# Fitting a nanobody to a bacterial phosphatase-domain protein

A protein surface that mixes hydrophobic and charged groups poses a chemical problem: a binder must cover the former without stripping water from the latter, unless it supplies polar partners in return. The site considered here, on a bacterial tyrosine-specific protein phosphatase domain-containing protein, presents such a mixture across its helices and loops. All structures and outcomes below are computed predictions, plausible but untested by experiment.

Target sequence: MWTWSLNWGEITPYIVVGSCPMTPGDIIRIREETGVSALFSLQHDECLAYWKIDAKAMCHAAKKLKLATMRCPIRDFDVPDMRRNLPRAISTLAHLLRSGHRTYVHCTAGLGRSPLTVLGYLILMENVHKDEAIRLILRGRPDAVPAWEALYGACDDLENLYREDISMRAYELYETGVNQDPLMDWTKAKFAVFKKELIKYVVDQTV

Starting nanobody: DVQLQASGGGSVQAGGSLRLSCVASQNIFKNYQVGWYRQVPGSQRERVALIVHDVIIYAGSVEGRFTISRDNAKNSIYLQMNNLKPEDSAVYYCRAARSSSYWGQGTQVTVSS

A model of the two together, with the target as the first chain:
Amino acid sequence: MWTWSLNWGEITPYIVVGSCPMTPGDIIRIREETGVSALFSLQHDECLAYWKIDAKAMCHAAKKLKLATMRCPIRDFDVPDMRRNLPRAISTLAHLLRSGHRTYVHCTAGLGRSPLTVLGYLILMENVHKDEAIRLILRGRPDAVPAWEALYGACDDLENLYREDISMRAYELYETGVNQDPLMDWTKAKFAVFKKELIKYVVDQTV
Amino acid sequence: DVQLQASGGGSVQAGGSLRLSCVASQNIFKNYQVGWYRQVPGSQRERVALIVHDVIIYAGSVEGRFTISRDNAKNSIYLQMNNLKPEDSAVYYCRAARSSSYWGQGTQVTVSS
Repeated sequence: MWTWSLNWGEITPYIVVGSCPMTPGDIIRIREETGVSALFSLQHDECLAYWKIDAKAMCHAAKKLKLATMRCPIRDFDVPDMRRNLPRAISTLAHLLRSGHRTYVHCTAGLGRSPLTVLGYLILMENVHKDEAIRLILRGRPDAVPAWEALYGACDDLENLYREDISMRAYELYETGVNQDPLMDWTKAKFAVFKKELIKYVVDQTV
Repeated sequence: DVQLQASGGGSVQAGGSLRLSCVASQNIFKNYQVGWYRQVPGSQRERVALIVHDVIIYAGSVEGRFTISRDNAKNSIYLQMNNLKPEDSAVYYCRAARSSSYWGQGTQVTVSS
């Protein structure tokens, strides 16, 4: 049986992944020991209710410390919900990082939903090879188990959503003849479109 | 629910080899992160080898000596351990993880000087 403790690991100089704060004191400790300027929660309201986390007290504590806060709730142990919400989660993380924040990304345990979001961010927004991305995550969070199925599913969903844009860009690459490989043309076009669209995907959200 | 049964541990002299096996009660190939961990009493469980989708990752201390593999037809993963050292002595656990983690009960490996 898993029991909560406050713990975290640094993934990159700007991304820390960890377990959820349970109290205002935990938020203070996170700020003081990690130096983050933002908190990004993937906890669903069901998680907050189960752990009896006072969301208003947490929000108040973060505000007093001048921490930026964002949420993208994802249901625990729910791969379809992870797949559905992953584009928004990646886009939200990208927004925080582009705003200059060192960000603490968490779910309840910091082993599933938050490593998954960082994995997707590294691959889709930073062009980190999937092998390197997972090695970085497991160095900081050795016990992480990101749901790869959700990430690939989200990529399939994005591909379907933006197929016309991808096709147009892939055809432009094909006409240059640079790659001499239609699959490479498609792949490059696909990830260029994903990055472009994920930058603007998030609607500004108040925590 | 996934049930895992680890086996193949034992006692060997330094420089020897052992092959660990872990059999799963159901298919663990496509959507599971699978691997081997080890634990010395009084220490935290440490990662030894992982298959993460298409990527194989080894702990630095075992790279080049240990080989993880998977046989999907037999619902099994394996750890071939060569050139064993006394510091490899531990209880070895297999793990299969997707949204939850499932652990084998462990198998003892003891390497004598």

Residues are numbered sequentially along each chain, not by an antibody scheme.

All three binding loops of the nanobody meet the target. In CDR1, Gln33 hydrogen-bonds to the target backbone. CDR2 lies against helical residues including target Ile134 and Trp148, while CDR3 reaches target Phe77, Val145 and Glu149. Each variant is built from and compared with the current lead, the best design so far, which is initially the starting nanobody.

## CDR1, CDR2 and the base of CDR3

The first variant changes binder asparagine 31 to threonine and valine 55 to isoleucine. Asn31 only grazes target Glu149, and Val55 rests against target Asp131. The binder bearing both edits is predicted to perform about like the current lead, so neither is kept. Thr31 makes no lasting contact, Ile55 spreads across target Lys130, Asp131, Ile134 and Trp148, and binder Arg95 gains a salt bridge to target Asp143. Additional contacts need not add up to a better design.

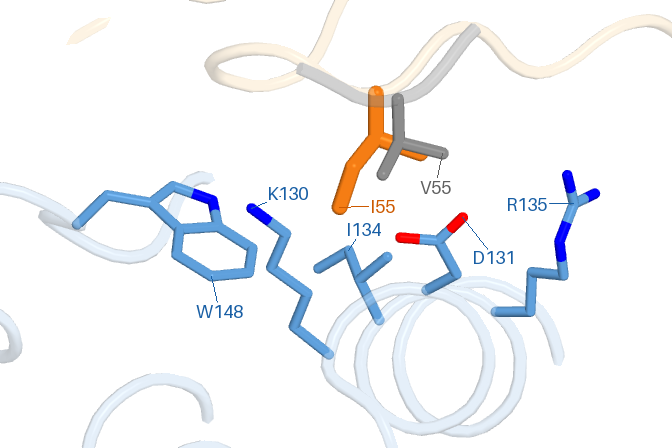
Valine 55 to isoleucine beside target Lys130, Asp131, Ile134 and Trp148, with the old side chain gray, the new one orange and target residues blue. The close-ups each come from a single predicted structure, whose polar contacts are dashed; a bond that most other predictions lack is treated as absent in the text.

The next variant changes glutamine 33 to phenylalanine and histidine 53 to methionine. Gln33 hydrogen-bonds to the backbone of target Ala144 and touches Val145, while His53 lies against target Trp148 and Tyr152. Introducing these edits sharply lowers predicted affinity, and the binder can no longer be placed reliably. Phenylalanine cannot supply the hydrogen bond and methionine lacks a flat ring, so either edit could be responsible.

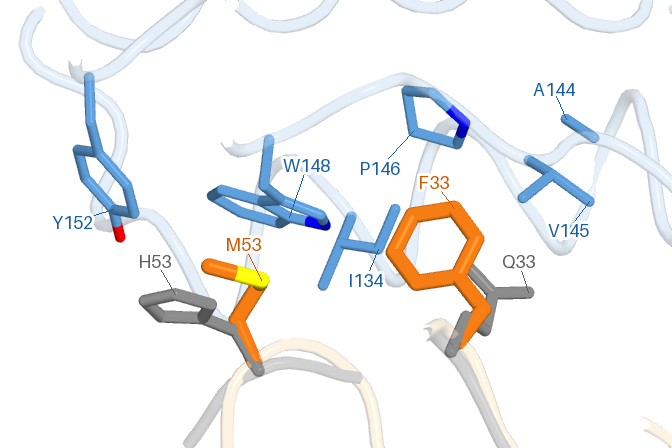
Glutamine 33 to phenylalanine and histidine 53 to methionine, overlaid on the current lead's pose near target Ala144, Val145, Trp148 and Tyr152.

Changing histidine 53 to glycine on its own removes the side chain that meets target Trp148 and Tyr152. This variant is predicted to bind less strongly, and its position on the target is uncertain. A likely cause is lost contact with those aromatic rings, although glycine may also loosen the loop.

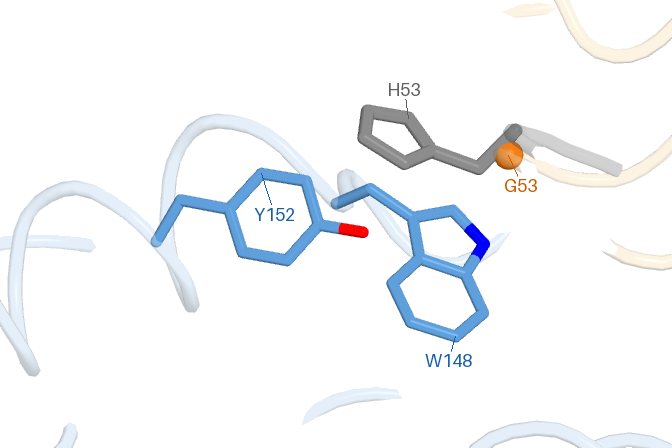
Histidine 53 to glycine beside target Trp148 and Tyr152.

Another variant combines leucine 50 to phenylalanine with arginine 95 to isoleucine. Leu50 brushes target Leu138, and Arg95 lightly touches target Asp143 and Val145. The binder bearing this pair is predicted to fall far short of the current lead, and no dependable binding arrangement emerges. Residues with little direct contact may still support the loops around them, but the effects of the two edits cannot be separated.

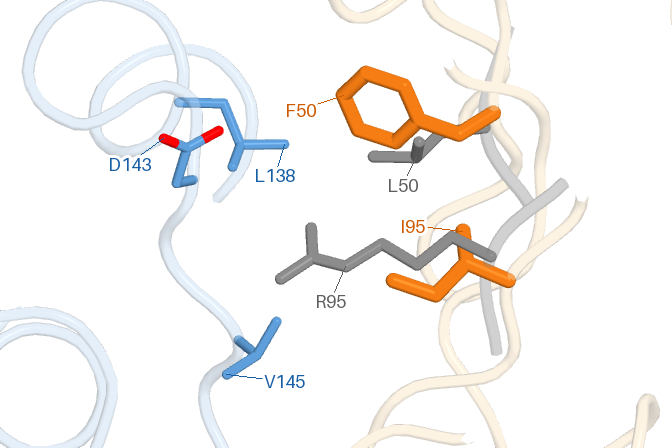
Leucine 50 to phenylalanine and arginine 95 to isoleucine near target Leu138, Asp143 and Val145.

In CDR1, asparagine 31 to proline is paired with glutamine 33 to tyrosine, replacing the residues that graze target Glu149 and bond to target Ala144, respectively. Introducing them greatly lowers computed affinity and leaves the complex ill defined. Both variants with an aromatic ring at position 33 fare badly, which suggests that a slim polar side chain suits this spot, though neither isolates the edit. Proline may also strain the backbone.

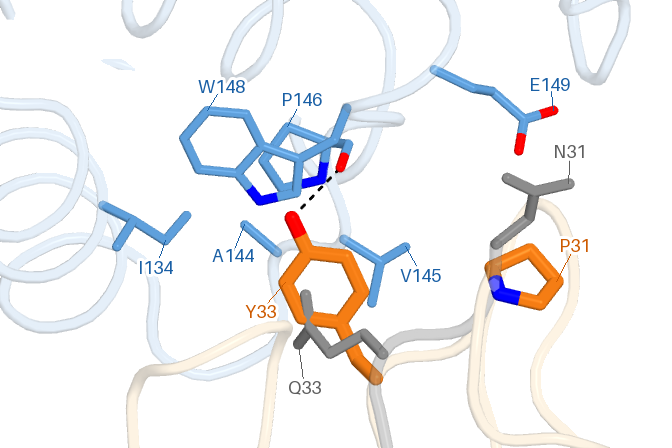
Asparagine 31 to proline and glutamine 33 to tyrosine near target Ala144, Val145 and Glu149.

Histidine 53 to glycine now returns together with valine 55 to isoleucine. His53 meets target Trp148 and Tyr152, and Val55 meets target Asp131. This variant is expected to bind far less strongly than the current lead, and it has no trustworthy placement. Although Ile55 reaches Trp148 in the first variant, it apparently cannot stand in for the histidine ring.

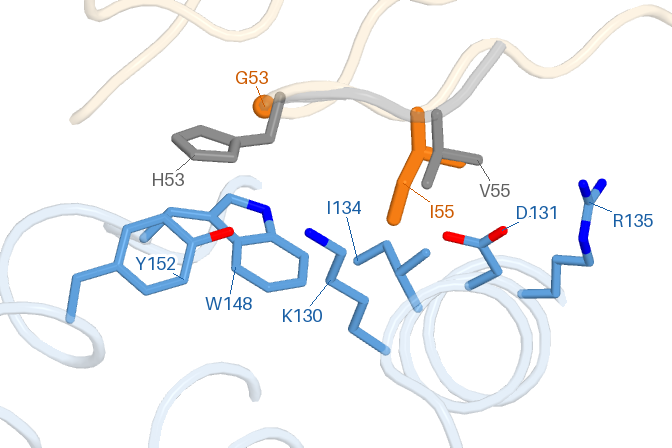
Histidine 53 to glycine and valine 55 to isoleucine near target Asp131, Ile134, Trp148 and Tyr152.

Arginine 95 to tryptophan alters only the residue that skims target Asp143 and Val145. The binder bearing this edit is predicted to underperform the current lead. Its contacts cannot be assigned with confidence, but a rigid, uncharged ring is plausibly a poorer neighbor for Asp143 than a flexible cation.

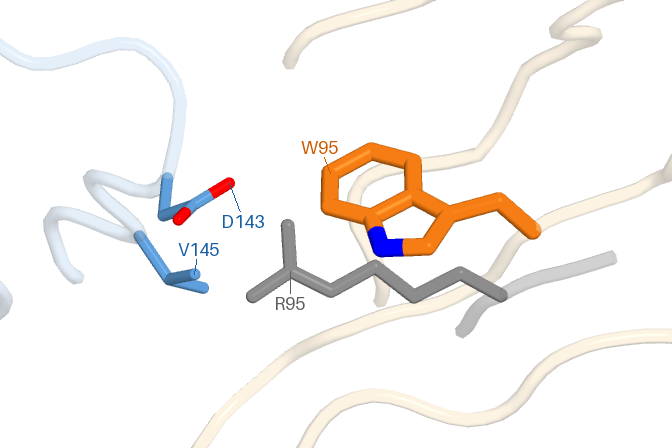
Arginine 95 to tryptophan beside target Asp143 and Val145.

The following variant joins valine 55 to isoleucine, beside target Asp131, with arginine 95 to lysine, at the fringe of target Asp143 and Val145. Introducing this pair raises predicted affinity, and the variant becomes the current lead. Ile55 again covers target Lys130, Asp131, Ile134 and Trp148, while Lys95 makes only faint contact with Asp143. A smaller cation may fit better at position 95, but the gain can be assigned only to the pair.

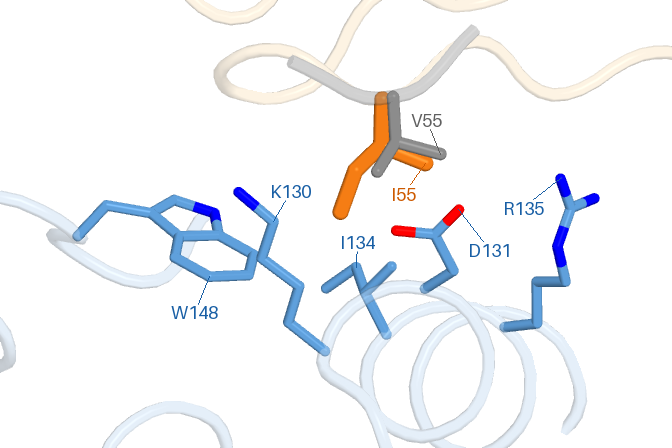
Valine 55 to isoleucine among target Lys130, Asp131, Ile134, Arg135 and Trp148.

## The flank of CDR2 and the tip of CDR3

Isoleucine 57 to proline replaces a side chain that leans on target Arg135. This variant is predicted to bind much less strongly, and its bound geometry is unresolved. Proline restricts the backbone and removes an amide hydrogen, so it may distort this stretch of CDR2 as well as giving up the isoleucine's contact.

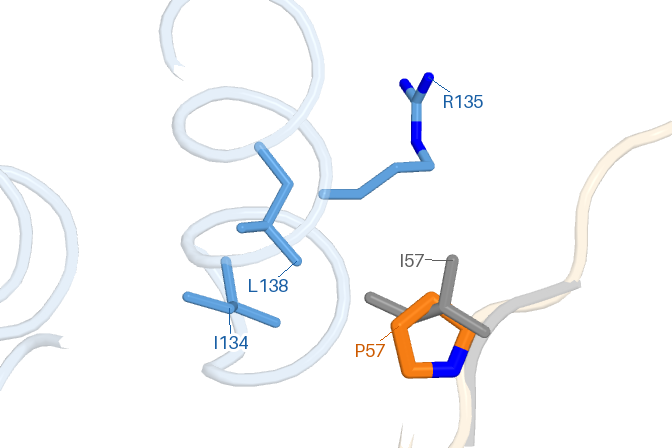
Isoleucine 57 to proline near target Ile134, Arg135 and Leu138.

In CDR3, arginine 98 to valine accompanies serine 99 to methionine. Arg98 forms a salt bridge with target Glu149, and Ser99 sits against target Phe77. The binder bearing these edits is expected to underperform the current lead. Met99 reaches target Phe77, Val79 and Met82, but Val98 merely brushes target Val145, and binder Ile55 loses contact with target Ile134. The losses appear to outweigh whatever the methionine adds.

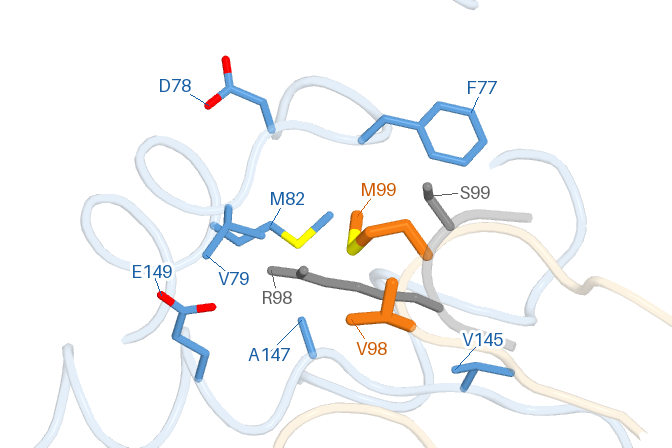
Arginine 98 to valine and serine 99 to methionine near target Phe77, Val79, Met82, Val145 and Glu149.

Arginine 98 to lysine shortens the partner of target Glu149 while preserving its charge. Introducing this edit leaves predicted affinity about the same, and the current lead keeps its arginine. Lys98 loses the salt bridge and only grazes target Val145. That particular bridge therefore seems dispensable, although a positive charge nearby may still help.

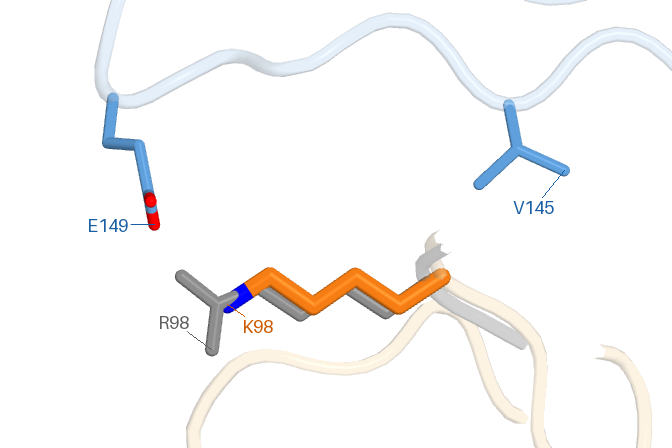
Arginine 98 to lysine beside target Val145 and Glu149.

Leucine 50 to phenylalanine is next combined with serine 99 to arginine. Leu50 lies just within reach of target Leu138, and Ser99 touches target Phe77. This variant is computed to bind far less strongly, with no reliable fit to the target. Both variants containing Phe50 do very poorly, which casts suspicion on its bulk, but a charge beside Phe77 could also be costly.

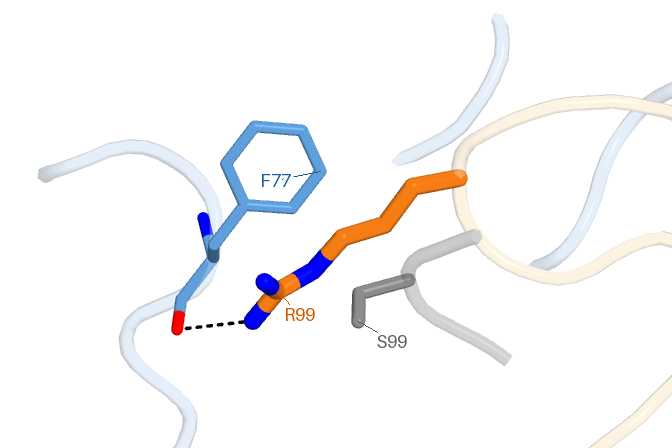
Serine 99 to arginine beside target Phe77.

## Contacts around target Lys130, Trp148 and Phe77

Valine 52 to phenylalanine and aspartate 54 to tryptophan enlarge two CDR2 residues. Val52 nestles against target Ile134 and Trp148, and Asp54 forms a salt bridge with target Lys130. The binder bearing both is predicted to trail the current lead by a wide margin, and its placement is doubtful. Crowding at position 52, loss of the charge pair, or both could explain this.

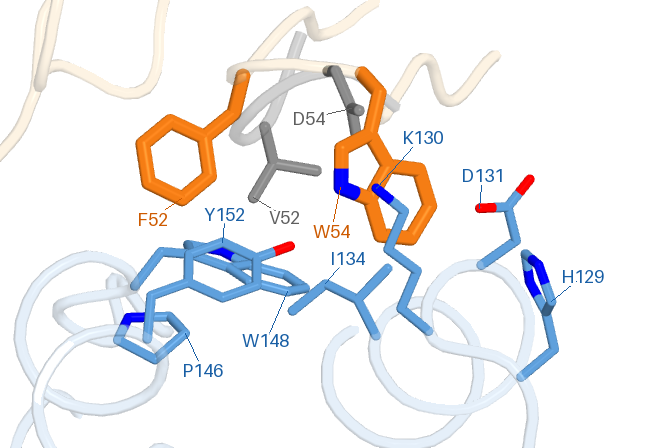
Valine 52 to phenylalanine and aspartate 54 to tryptophan, overlaid on the current lead's pose near target Lys130, Ile134 and Trp148.

Serine 99 to phenylalanine changes only the small polar residue facing target Phe77. Introducing this edit greatly raises predicted affinity, and it is carried forward in the current lead. Phe99 has the same partner as the serine, so the gain probably lies in the quality of the contact: one aromatic ring can bury much more of another than a serine can.

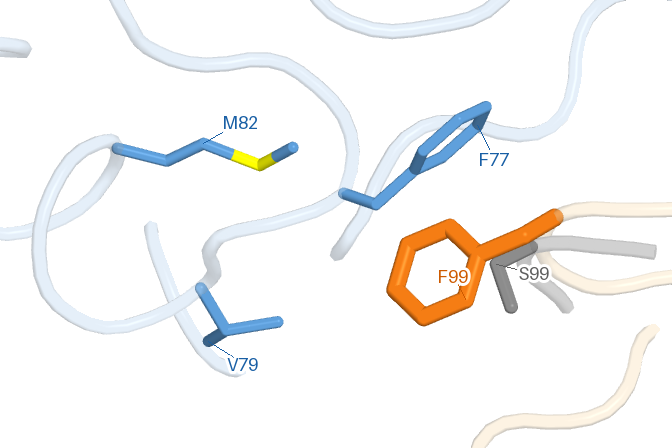
Serine 99 to phenylalanine near target Phe77, Val79 and Met82.

Aspartate 54 to glutamine and arginine 98 to histidine replace the salt-bridge partners of target Lys130 and Glu149, respectively. This variant is expected to bind much less strongly than the current lead. Gln54 finds no stable contact, whereas His98 touches and hydrogen-bonds to Glu149, and binder Phe99 gains contact with target Met82. Since lysine at position 98 gives up its bridge without evident cost, losing Asp54 is a plausible cause, though histidine also lacks most of arginine's charge.

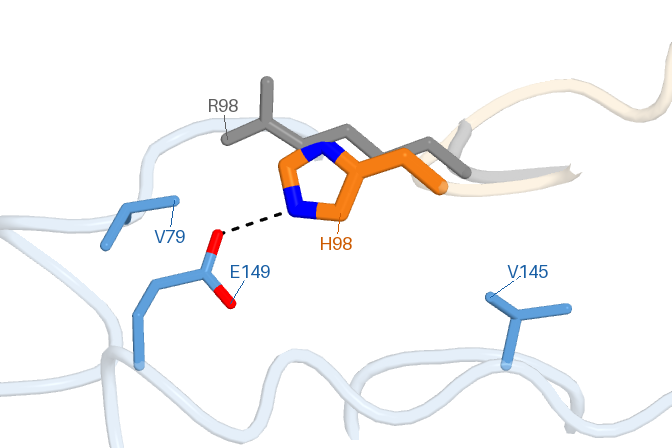
Arginine 98 to histidine near target Val79, Val145 and Glu149.

Valine 52 to threonine is paired with isoleucine 55 to valine, which restores the starting residue there. Val52 touches target Ile134 and Trp148, as does Ile55, which also meets target Lys130 and Asp131. The binder bearing these edits is predicted to outperform the current lead and takes its place. Thr52 stays against Ile134 and hydrogen-bonds to Trp148, while Val55 touches Asp131 and Ile134. Threonine has nearly the shape of valine, so it may help by adding a polar bond without bulk, although neither edit is tested alone.

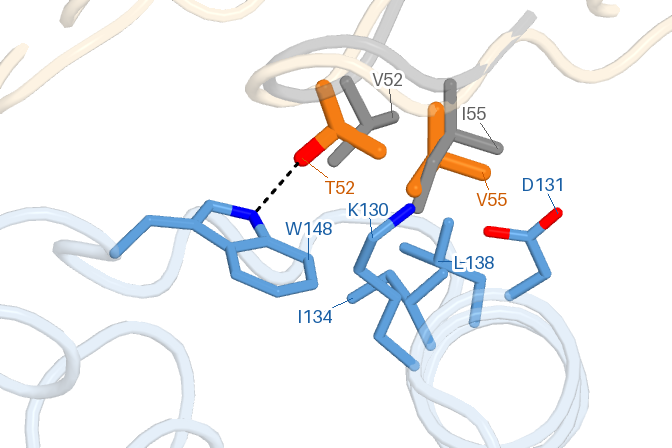
Valine 52 to threonine and isoleucine 55 to valine near target Lys130, Asp131, Ile134 and Trp148.

## The interface as a whole

This last variant is the best design overall: DVQLQASGGGSVQAGGSLRLSCVASQNIFKNYQVGWYRQVPGSQRERVALITHDVIIYAGSVEGRFTISRDNAKNSIYLQMNNLKPEDSAVYYCKAARFSSYWGQGTQVTVSS

It differs from the start by valine 52 to threonine, arginine 95 to lysine and serine 99 to phenylalanine, and it is predicted to bind far better. Its confidently modelled interface also includes hydrogen bonds from binder framework residue Arg47 to the backbone of target Pro142, and from the backbone of binder Ile56 to target Arg135.

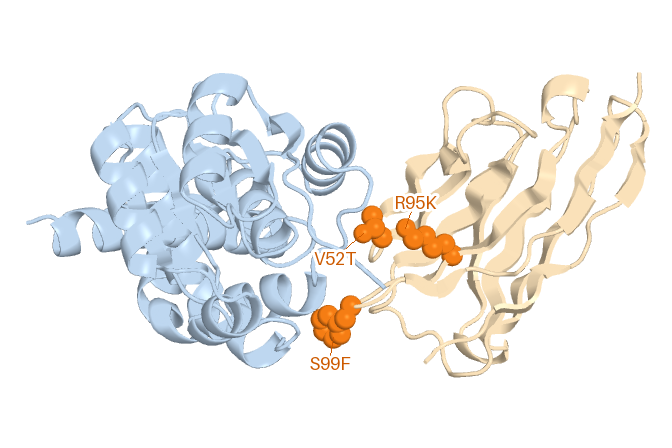
The final complex, with the target pale blue, the binder pale orange and the side chains that differ from the start as orange spheres.

The predictions most clearly favor an aromatic ring at binder position 99, against target Phe77, and retention of His53, against target Trp148 and Tyr152. Single edits support both choices. Paired edits suggest a compact, hydrogen-bonding residue at position 52 for target Trp148, a glutamine at 33 for the backbone of target Ala144, and an acid at 54 for target Lys130. Isoleucine suits position 57, flexible cations suit 95 and 98, and position 55 accepts valine or isoleucine.

The predictions disfavor glycine at 53, proline at 57 and tryptophan at 95. With less certainty, they also argue against large aromatic residues at 33, 50, 52 and 54. Added bulk is favored beside target Phe77, while elsewhere the preferred side chains stay close to their starting size and keep their charge.